The target is a cell wall-binding repeat-containing protein from Peptostreptococcus canis, or possibly one domain of it. Its site combines largely hydrophobic helices with exposed strand edges and a glycine-rich loop.

Target sequence: MSKLLGKKKTAIIASGETFADALSIGTYASENGYPILLVKKNLIPLKISKSLKDLDIKNVYVIGGNSTIDEKVTKQLPKIKERIFGTNRYETSVMIAKSKFSESTHAFISSGNLFSDSLVIGAIGGKHHIPVLLTKQNEAKKTADYIKNSMINEFTVIGGKTAVNDEIIMKILK

Starting binder, a 64-residue minibinder: MELLREEKIKVKAPGNLEFTLVIPRLRLNGPVYIRAEAEFTEEQLKKSEEYEKKVLEEGIFYIN

Backbone model:
Amino acid sequence: MSKLLGKKKTAIIASGETFADALSIGTYASENGYPILLVKKNLIPLKISKSLKDLDIKNVYVIGGNSTIDEKVTKQLPKIKERIFGTNRYETSVMIAKSKFSESTHAFISSGNLFSDSLVIGAIGGKHHIPVLLTKQNEAKKTADYIKNSMINEFTVIGGKTAVNDEIIMKILK
Amino acid sequence: MELLREEKIKVKAPGNLEFTLVIPRLRLNGPVYIRAEAEFTEEQLKKSEEYEKKVLEEGIFYIN
């Protein structure tokens, strides 16, 4: 269904070197019909440059800071409507939620490490205005702190206990 | 921890994929939450890996 991608002349630029940031913005992209175009830190792949032209993209969101997508890339992009990032993938997921999902009462919780998480999210509600918050054992504090100060009171954990164990869940849901 | 119920639903996904979505609903010291996991047959897992590879090669990612 590629005909629906780029319908609004907007795309999202995220790192293709890991998919964590793409996953974190994925539900926002899905609900708006924005394609996520994957780039390297210092290079826009030729196929992506062609897609920007073919889809007539007029403006972009950029997910990730300079350490993830540097100036060599951002100088070549259409107008940057907004750039969203934190100091790591976990904080970036919180910054996305703050920016685009401030009124949401539901969150998806994911490790950010498995492509199959994107398939699960799409099946259960990829377009229902639900942020994807990333976490792991040593990075649960920022997610828990955000949730505590938000309107979020309903949670769907994506993946099994190996990916997001019960200890992390207990910290987040307390 | 208490398992309140579990649902298994066959789903279709991009890349001509099918898998079983497993949704246990759990009670944990008060709040109730859901886990959602994919169960793949061996063939479905191979197709999922092929789809992931195609997405990374083409560079267009989308949650559908």

All structures and outcomes here are computed, with a model judging each interface, and nothing is measured. Each variant is built on the incumbent, the best design so far, and compared with it.

What does Phe40 to Trp do in a binder loop?

Prediction: The ranking is essentially unchanged. The larger ring trades target Ser116 for Leu119, and the starting design remains the incumbent.

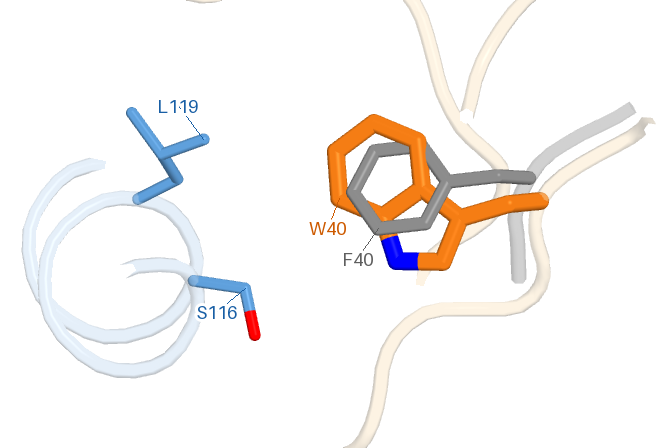
Phe40 to Trp beside target Ser116 and Leu119, with the old side chain gray, the new one orange and target residues blue. These views use one predicted model apiece and draw its polar contacts as dashes; a bond that most other predictions lack is treated as absent in the text.

What about Ala38 to Leu in the binder's third strand, with Ile63 to Thr in its tail?

Prediction: The pair ranks far worse. Leu38 reaches target Ser116 and Val120, but Thr63 gives up isoleucine's hold on Gly26, Ser118 and Ile121 and its backbone hydrogen bond to Ser30. Losing that anchor may be costly, though neither mutation is tested alone.

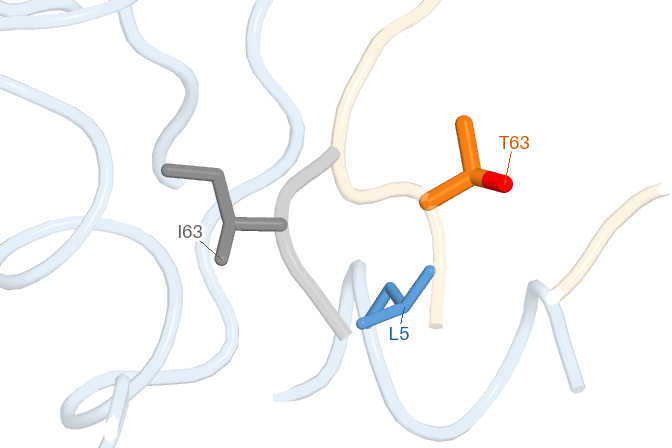
Ile63 to Thr with target Leu5, the old binder overlaid on the new pose.

How do Arg35 to Val and Glu37 to Thr fare in the third strand?

Prediction: They are expected to hurt. Arg35 hydrogen-bonds to the backbone of target Gly159, Gly160 and Val164 and forms a salt bridge with Asp166, whereas valine only grazes Val157. Thr37 keeps Gly159 but loses Gly160. The missing arginine network is a plausible cause.

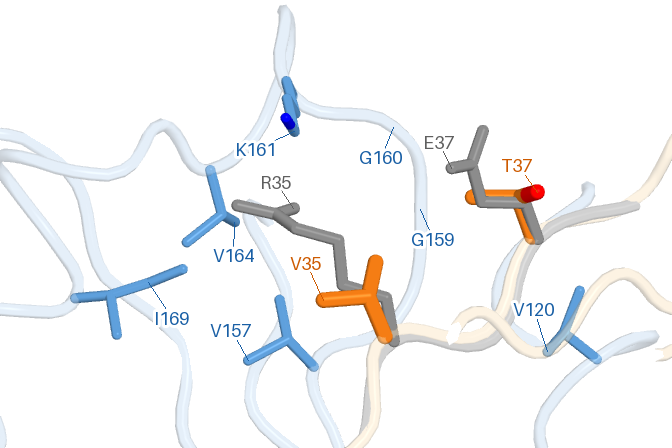
Arg35 to Val and Glu37 to Thr near target Val157, Gly159, Gly160 and Val164.

What follows from Phe19 to Val in the binder's second strand and Tyr33 to Phe in its third?

Prediction: This variant is inferior by the score. Val19 no longer reaches target Leu119 and Val120, while Phe33 retains Val157, Ile169 and Leu173 and adds Phe155. The contacts point toward the lost ring at 19, without isolating it.

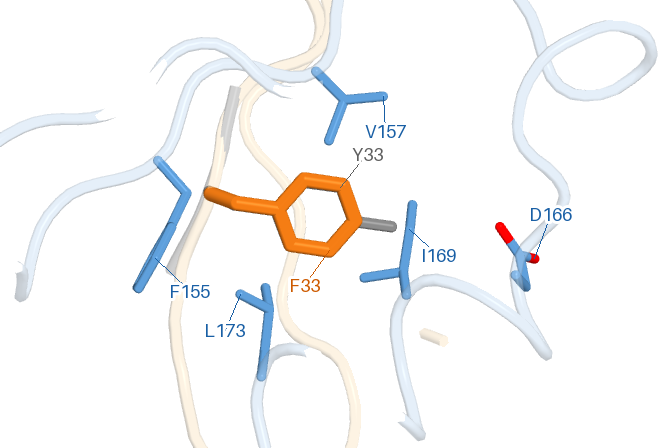
Tyr33 to Phe among target Phe155, Val157, Ile169 and Leu173.

How does the binder respond to Arg35 to Lys?

Prediction: It is predicted to bind more weakly. Lysine stays positive and touches target Val157, but the loop hydrogen bonds and the Asp166 salt bridge disappear. Arginine's branched tip, which can donate in several directions, seems to matter beyond its charge.

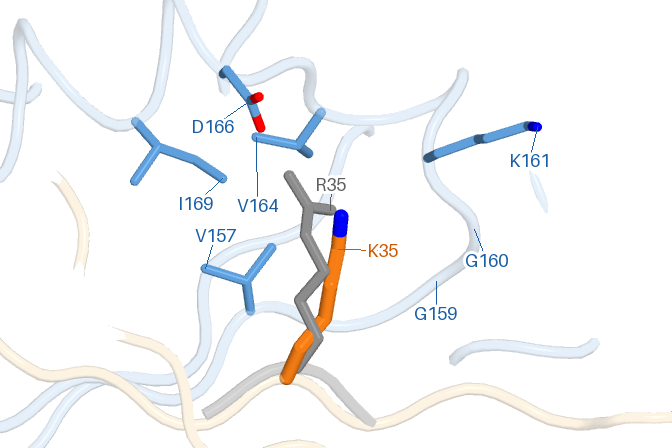
Arg35 to Lys near target Gly159, Gly160, Val164 and Asp166.

What does Asn64 to Gln do at the binder's C-terminus?

Prediction: The calculation has no real preference. Both amides merely brush target Gly122 and Lys127, and only a faint contact with Ser30 goes.

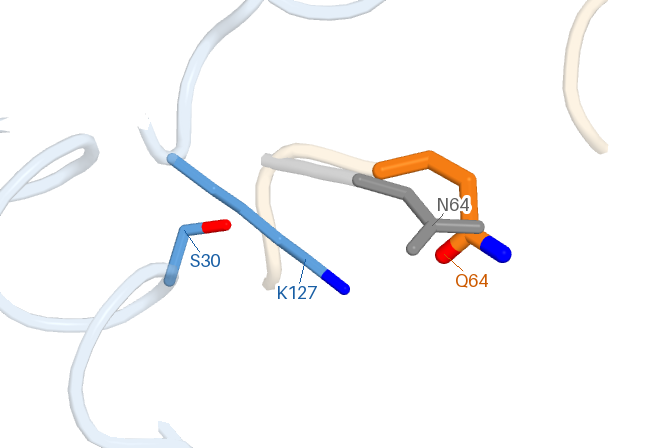
Asn64 to Gln near target Ser30 and Lys127.

And Glu52 to Ala, in the binder's helix?

Prediction: It ranks better and becomes the incumbent. Alanine keeps target Phe115 and adds target Phe19, which binder Leu56 now meets too, while binder Phe61 gains Leu23. A small nonpolar residue may let the helix settle against these aromatic rings.

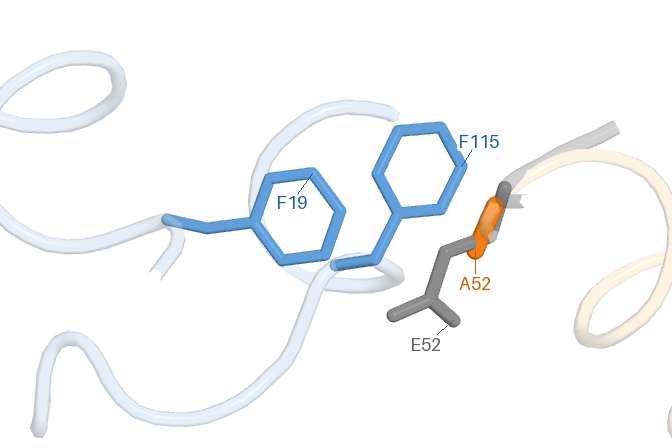
Glu52 to Ala beside target Phe19 and Phe115.

What happens with Glu57 to Phe, farther along that helix?

Prediction: It is strongly disfavored, and the model cannot place the binder reliably. Glu57 only skims target Lys47, so its contacts do not explain so large an effect.

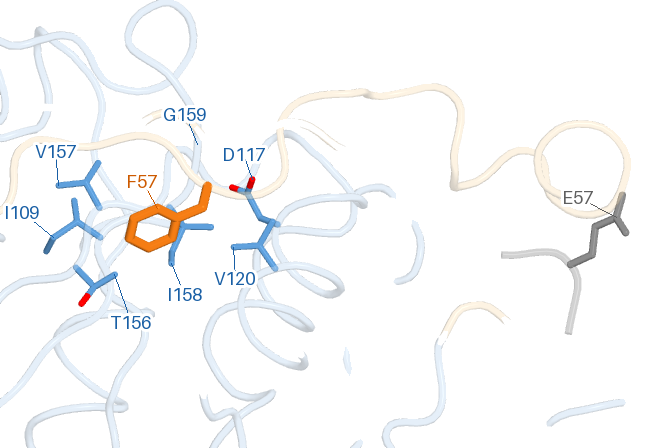
Glu57 to Phe, with the variant overlaid on the earlier pose and target Val120, Val157 and Ile158 among the residues drawn.

How do Ala38 to Ser in the third strand and Leu56 to Ser in the helix compare?

Prediction: Together they rank far worse. Ser38 remains on the fringe of the interface, while Ser56 loses target Phe19, as does binder Ala52. Stripping that hydrophobic cover could be responsible, although the mutations are not separated.

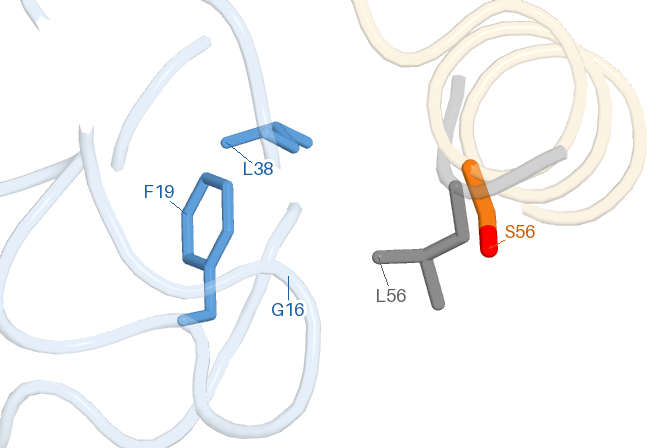
Leu56 to Ser near target Gly16, Phe19 and Leu38.

What is the effect of Leu21 to Arg in the second strand?

Prediction: It is expected to hurt badly, and no dependable binding arrangement emerges. Leucine rests against target Ile124, a hydrophobic setting that probably cannot accommodate a long, charged side chain.

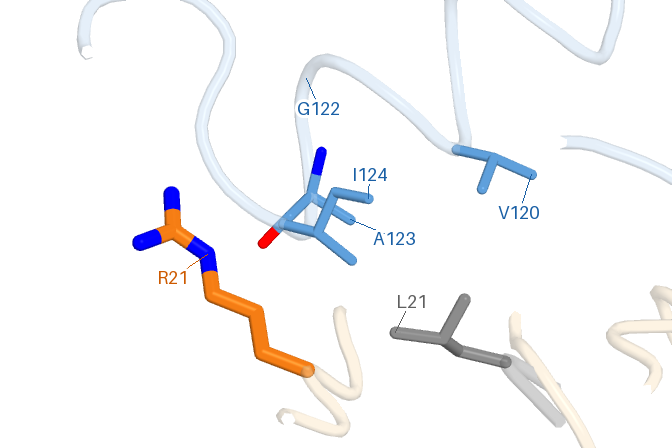
Leu21 to Arg near target Val120, Ala123 and Ile124, with the variant overlaid on the earlier pose.

What about Arg35 to Glu, facing the target's glycine-rich loop?

Prediction: The variant is far inferior by the score. Glutamate touches target Lys161 but loses the hydrogen bonds and brings negative charge close to Asp166. Repulsion would explain why it fares worse than lysine.

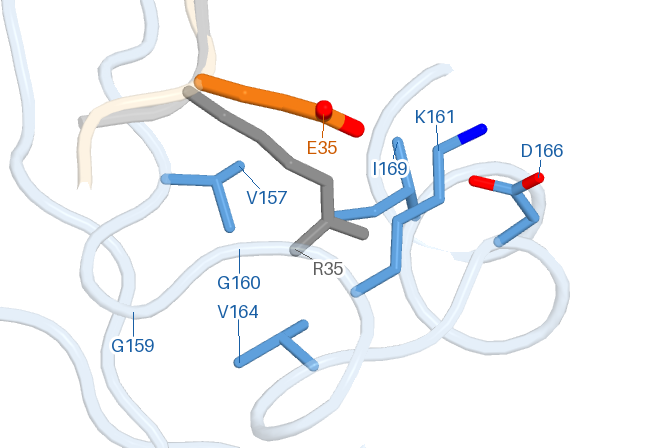
Arg35 to Glu near target Gly159, Lys161, Val164 and Asp166.

How does Tyr51 to Leu play out in the helix?

Prediction: It ranks worse. Both residues contact target Phe115, but an aromatic ring may fit it better. Elsewhere, binder Leu17 loses Leu119 and binder Phe19 loses Val120.

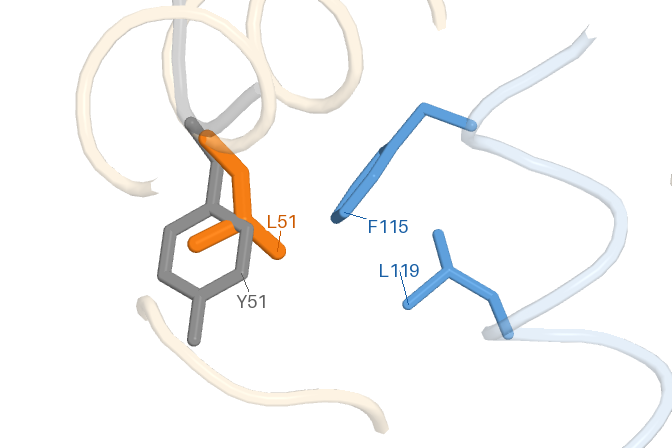
Tyr51 to Leu beside target Phe115 and Leu119.

What comes of Tyr33 to Phe together with its strand neighbor, Ile34 to Glu?

Prediction: The pair is favored and becomes the incumbent. Phe33 gives up a hydrogen bond to target Asp166 but keeps Val157, Ile169 and Leu173. Glu34 maintains backbone pairing with Val157 and restores it with Phe155, a bond the previous incumbent lacked. Better strand pairing may contribute, but neither mutation can claim the gain alone.

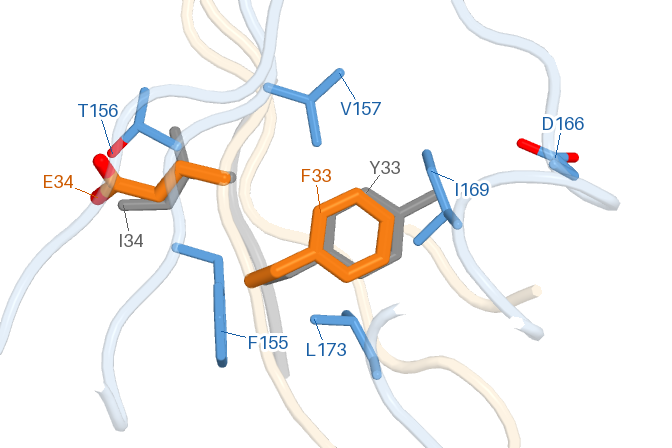
Tyr33 to Phe and Ile34 to Glu along target Phe155, Thr156 and Val157.

Next, what does Phe33 to Trp do?

Prediction: Binding is modelled as much weaker. Tryptophan keeps the same partners and adds target Phe155, while binder Leu28 loses Ile169 and Leu21 loses Val120. The contacts offer no clear cause, though the bulkier ring may displace its neighbors.

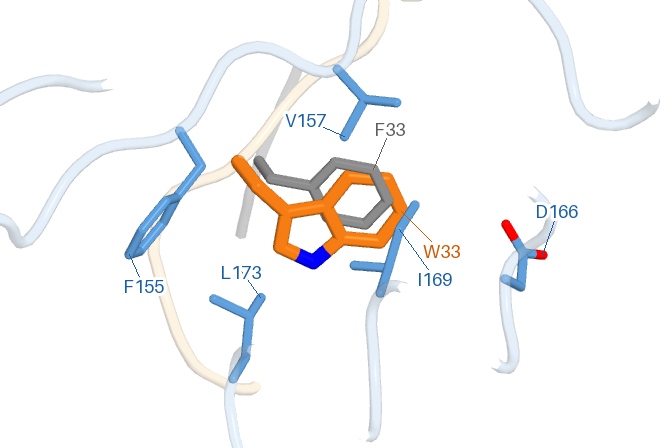
Phe33 to Trp among target Phe155, Val157, Ile169 and Leu173.

How do Ala36 to Met in the third strand and Gly59 to Met after the helix fare?

Prediction: They are strongly disfavored. Met36 keeps its backbone bonds and reaches target Val120, Ile124, Thr156 and Ile158, but binder Leu21 loses Ile124. Met59 touches target Gly16 and Leu38 yet loses glycine's backbone hydrogen bond to Leu38. Either crowding or disrupted pairing could outweigh the added contact.

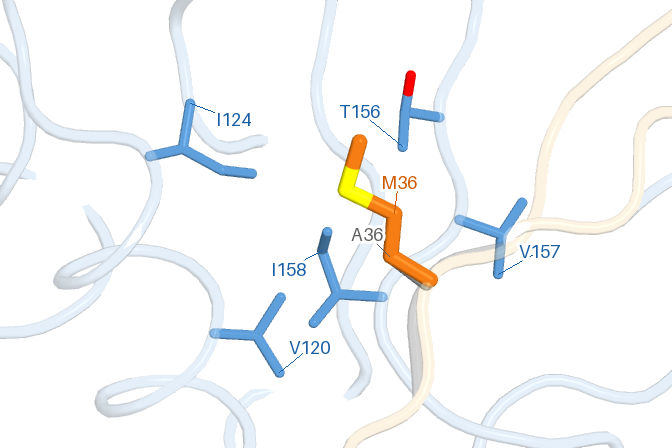
Ala36 to Met among target Val120, Ile124, Thr156 and Ile158.

What about Ser48 to Gln in the helix?

Prediction: It ranks about level. Glutamine leans on target Phe115, which serine only grazes, but that is not enough to replace the incumbent.

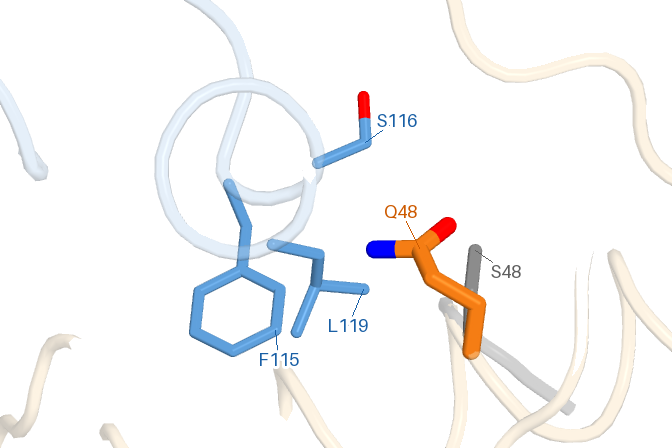
Ser48 to Gln near target Phe115, Ser116 and Leu119.

What does Glu37 to Lys do in the third strand?

Prediction: The score hardly moves. Lysine keeps target Gly159 and loses Gly160, and the tolerance for either charge suggests that no important salt bridge depends on this position.

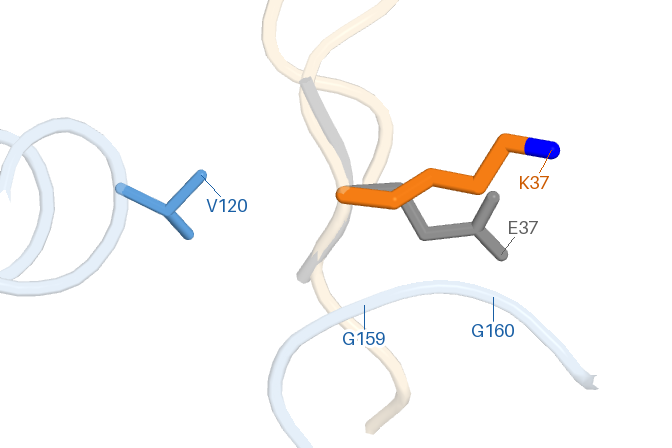
Glu37 to Lys near target Val120, Gly159 and Gly160.

And Pro24 to Lys, in the second strand?

Prediction: It is superior by the score and becomes the incumbent. Neither residue makes lasting contact with the target, so the benefit is probably indirect, perhaps because proline fits strands poorly. Binder Glu34 gains target Thr156, and Arg35 gains Gly160.

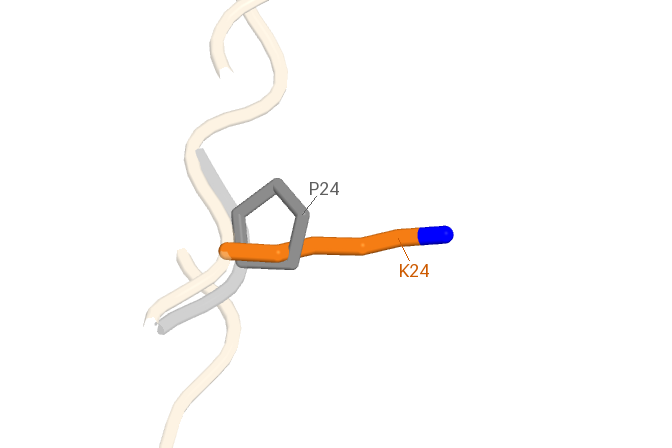
Pro24 to Lys, with no target residue close enough to draw.

What happens with Val32 to Ala in the third strand and Ala52 to Glu in the helix?

Prediction: The ranking stays about the same, and the incumbent stands. Position 32 has no consistent target partner either way. Glu52 keeps target Phe115, but both it and binder Leu56 lose target Phe19. Alanine's earlier advantage may therefore depend on context, or be offset here by Ala32.

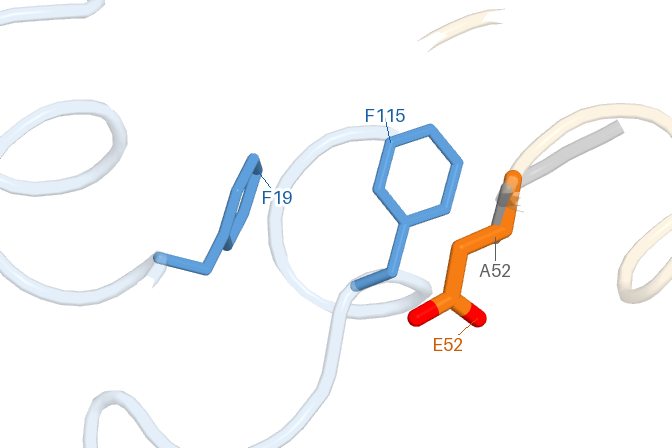
Ala52 to Glu beside target Phe19 and Phe115.

The best design overall carries Pro24 to Lys, Tyr33 to Phe, Ile34 to Glu and Glu52 to Ala. It ranks far better than the start, and its interface is predicted with confidence.

Final binder: MELLREEKIKVKAPGNLEFTLVIKRLRLNGPVFERAEAEFTEEQLKKSEEYAKKVLEEGIFYIN

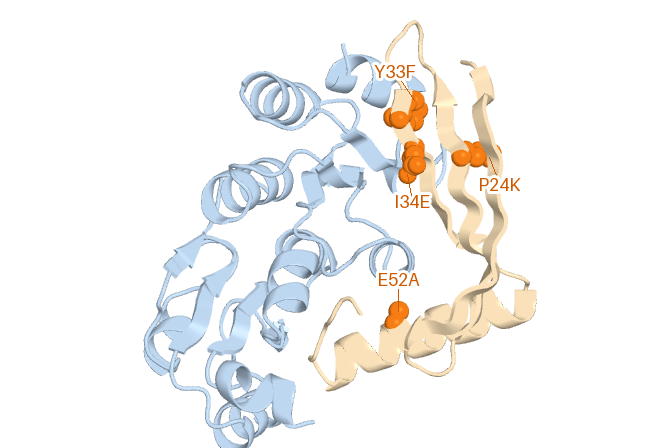
The whole final complex, with the target pale blue, the binder pale orange and side chains that differ from the start as orange spheres.

For this target, the predictions favor a binder strand that pairs through positions 34 and 36 with target Phe155, Val157 and Gly159. The clearest side-chain preference is arginine at 35, bonding to the glycine-rich loop and Asp166. Beside it, phenylalanine at 33 suits the patch around target Val157, Ile169 and Leu173.

The predictions also favor hydrophobic cover on the target's helices: binder Leu21 against Ile124, and the aromatic Tyr51 against Phe115. Evidence from paired mutations supports keeping binder Phe19 over Leu119 and Val120, Leu56 against target Phe19, and Ile63 against Ile121. Binder Phe61 contacts the target extensively but was never varied. Alanine at 52 helps in at least one background, and lysine is preferred to proline at 24, away from the interface.

The changes to avoid, by these calculations, are replacing Arg35 (especially with an acid), arginine at 21, tryptophan at 33, phenylalanine at 57, and methionines at 36 and 59 together. Positions 37, 40, 48 and 64 appear more forgiving, and extra contact alone does not reliably improve the ranking.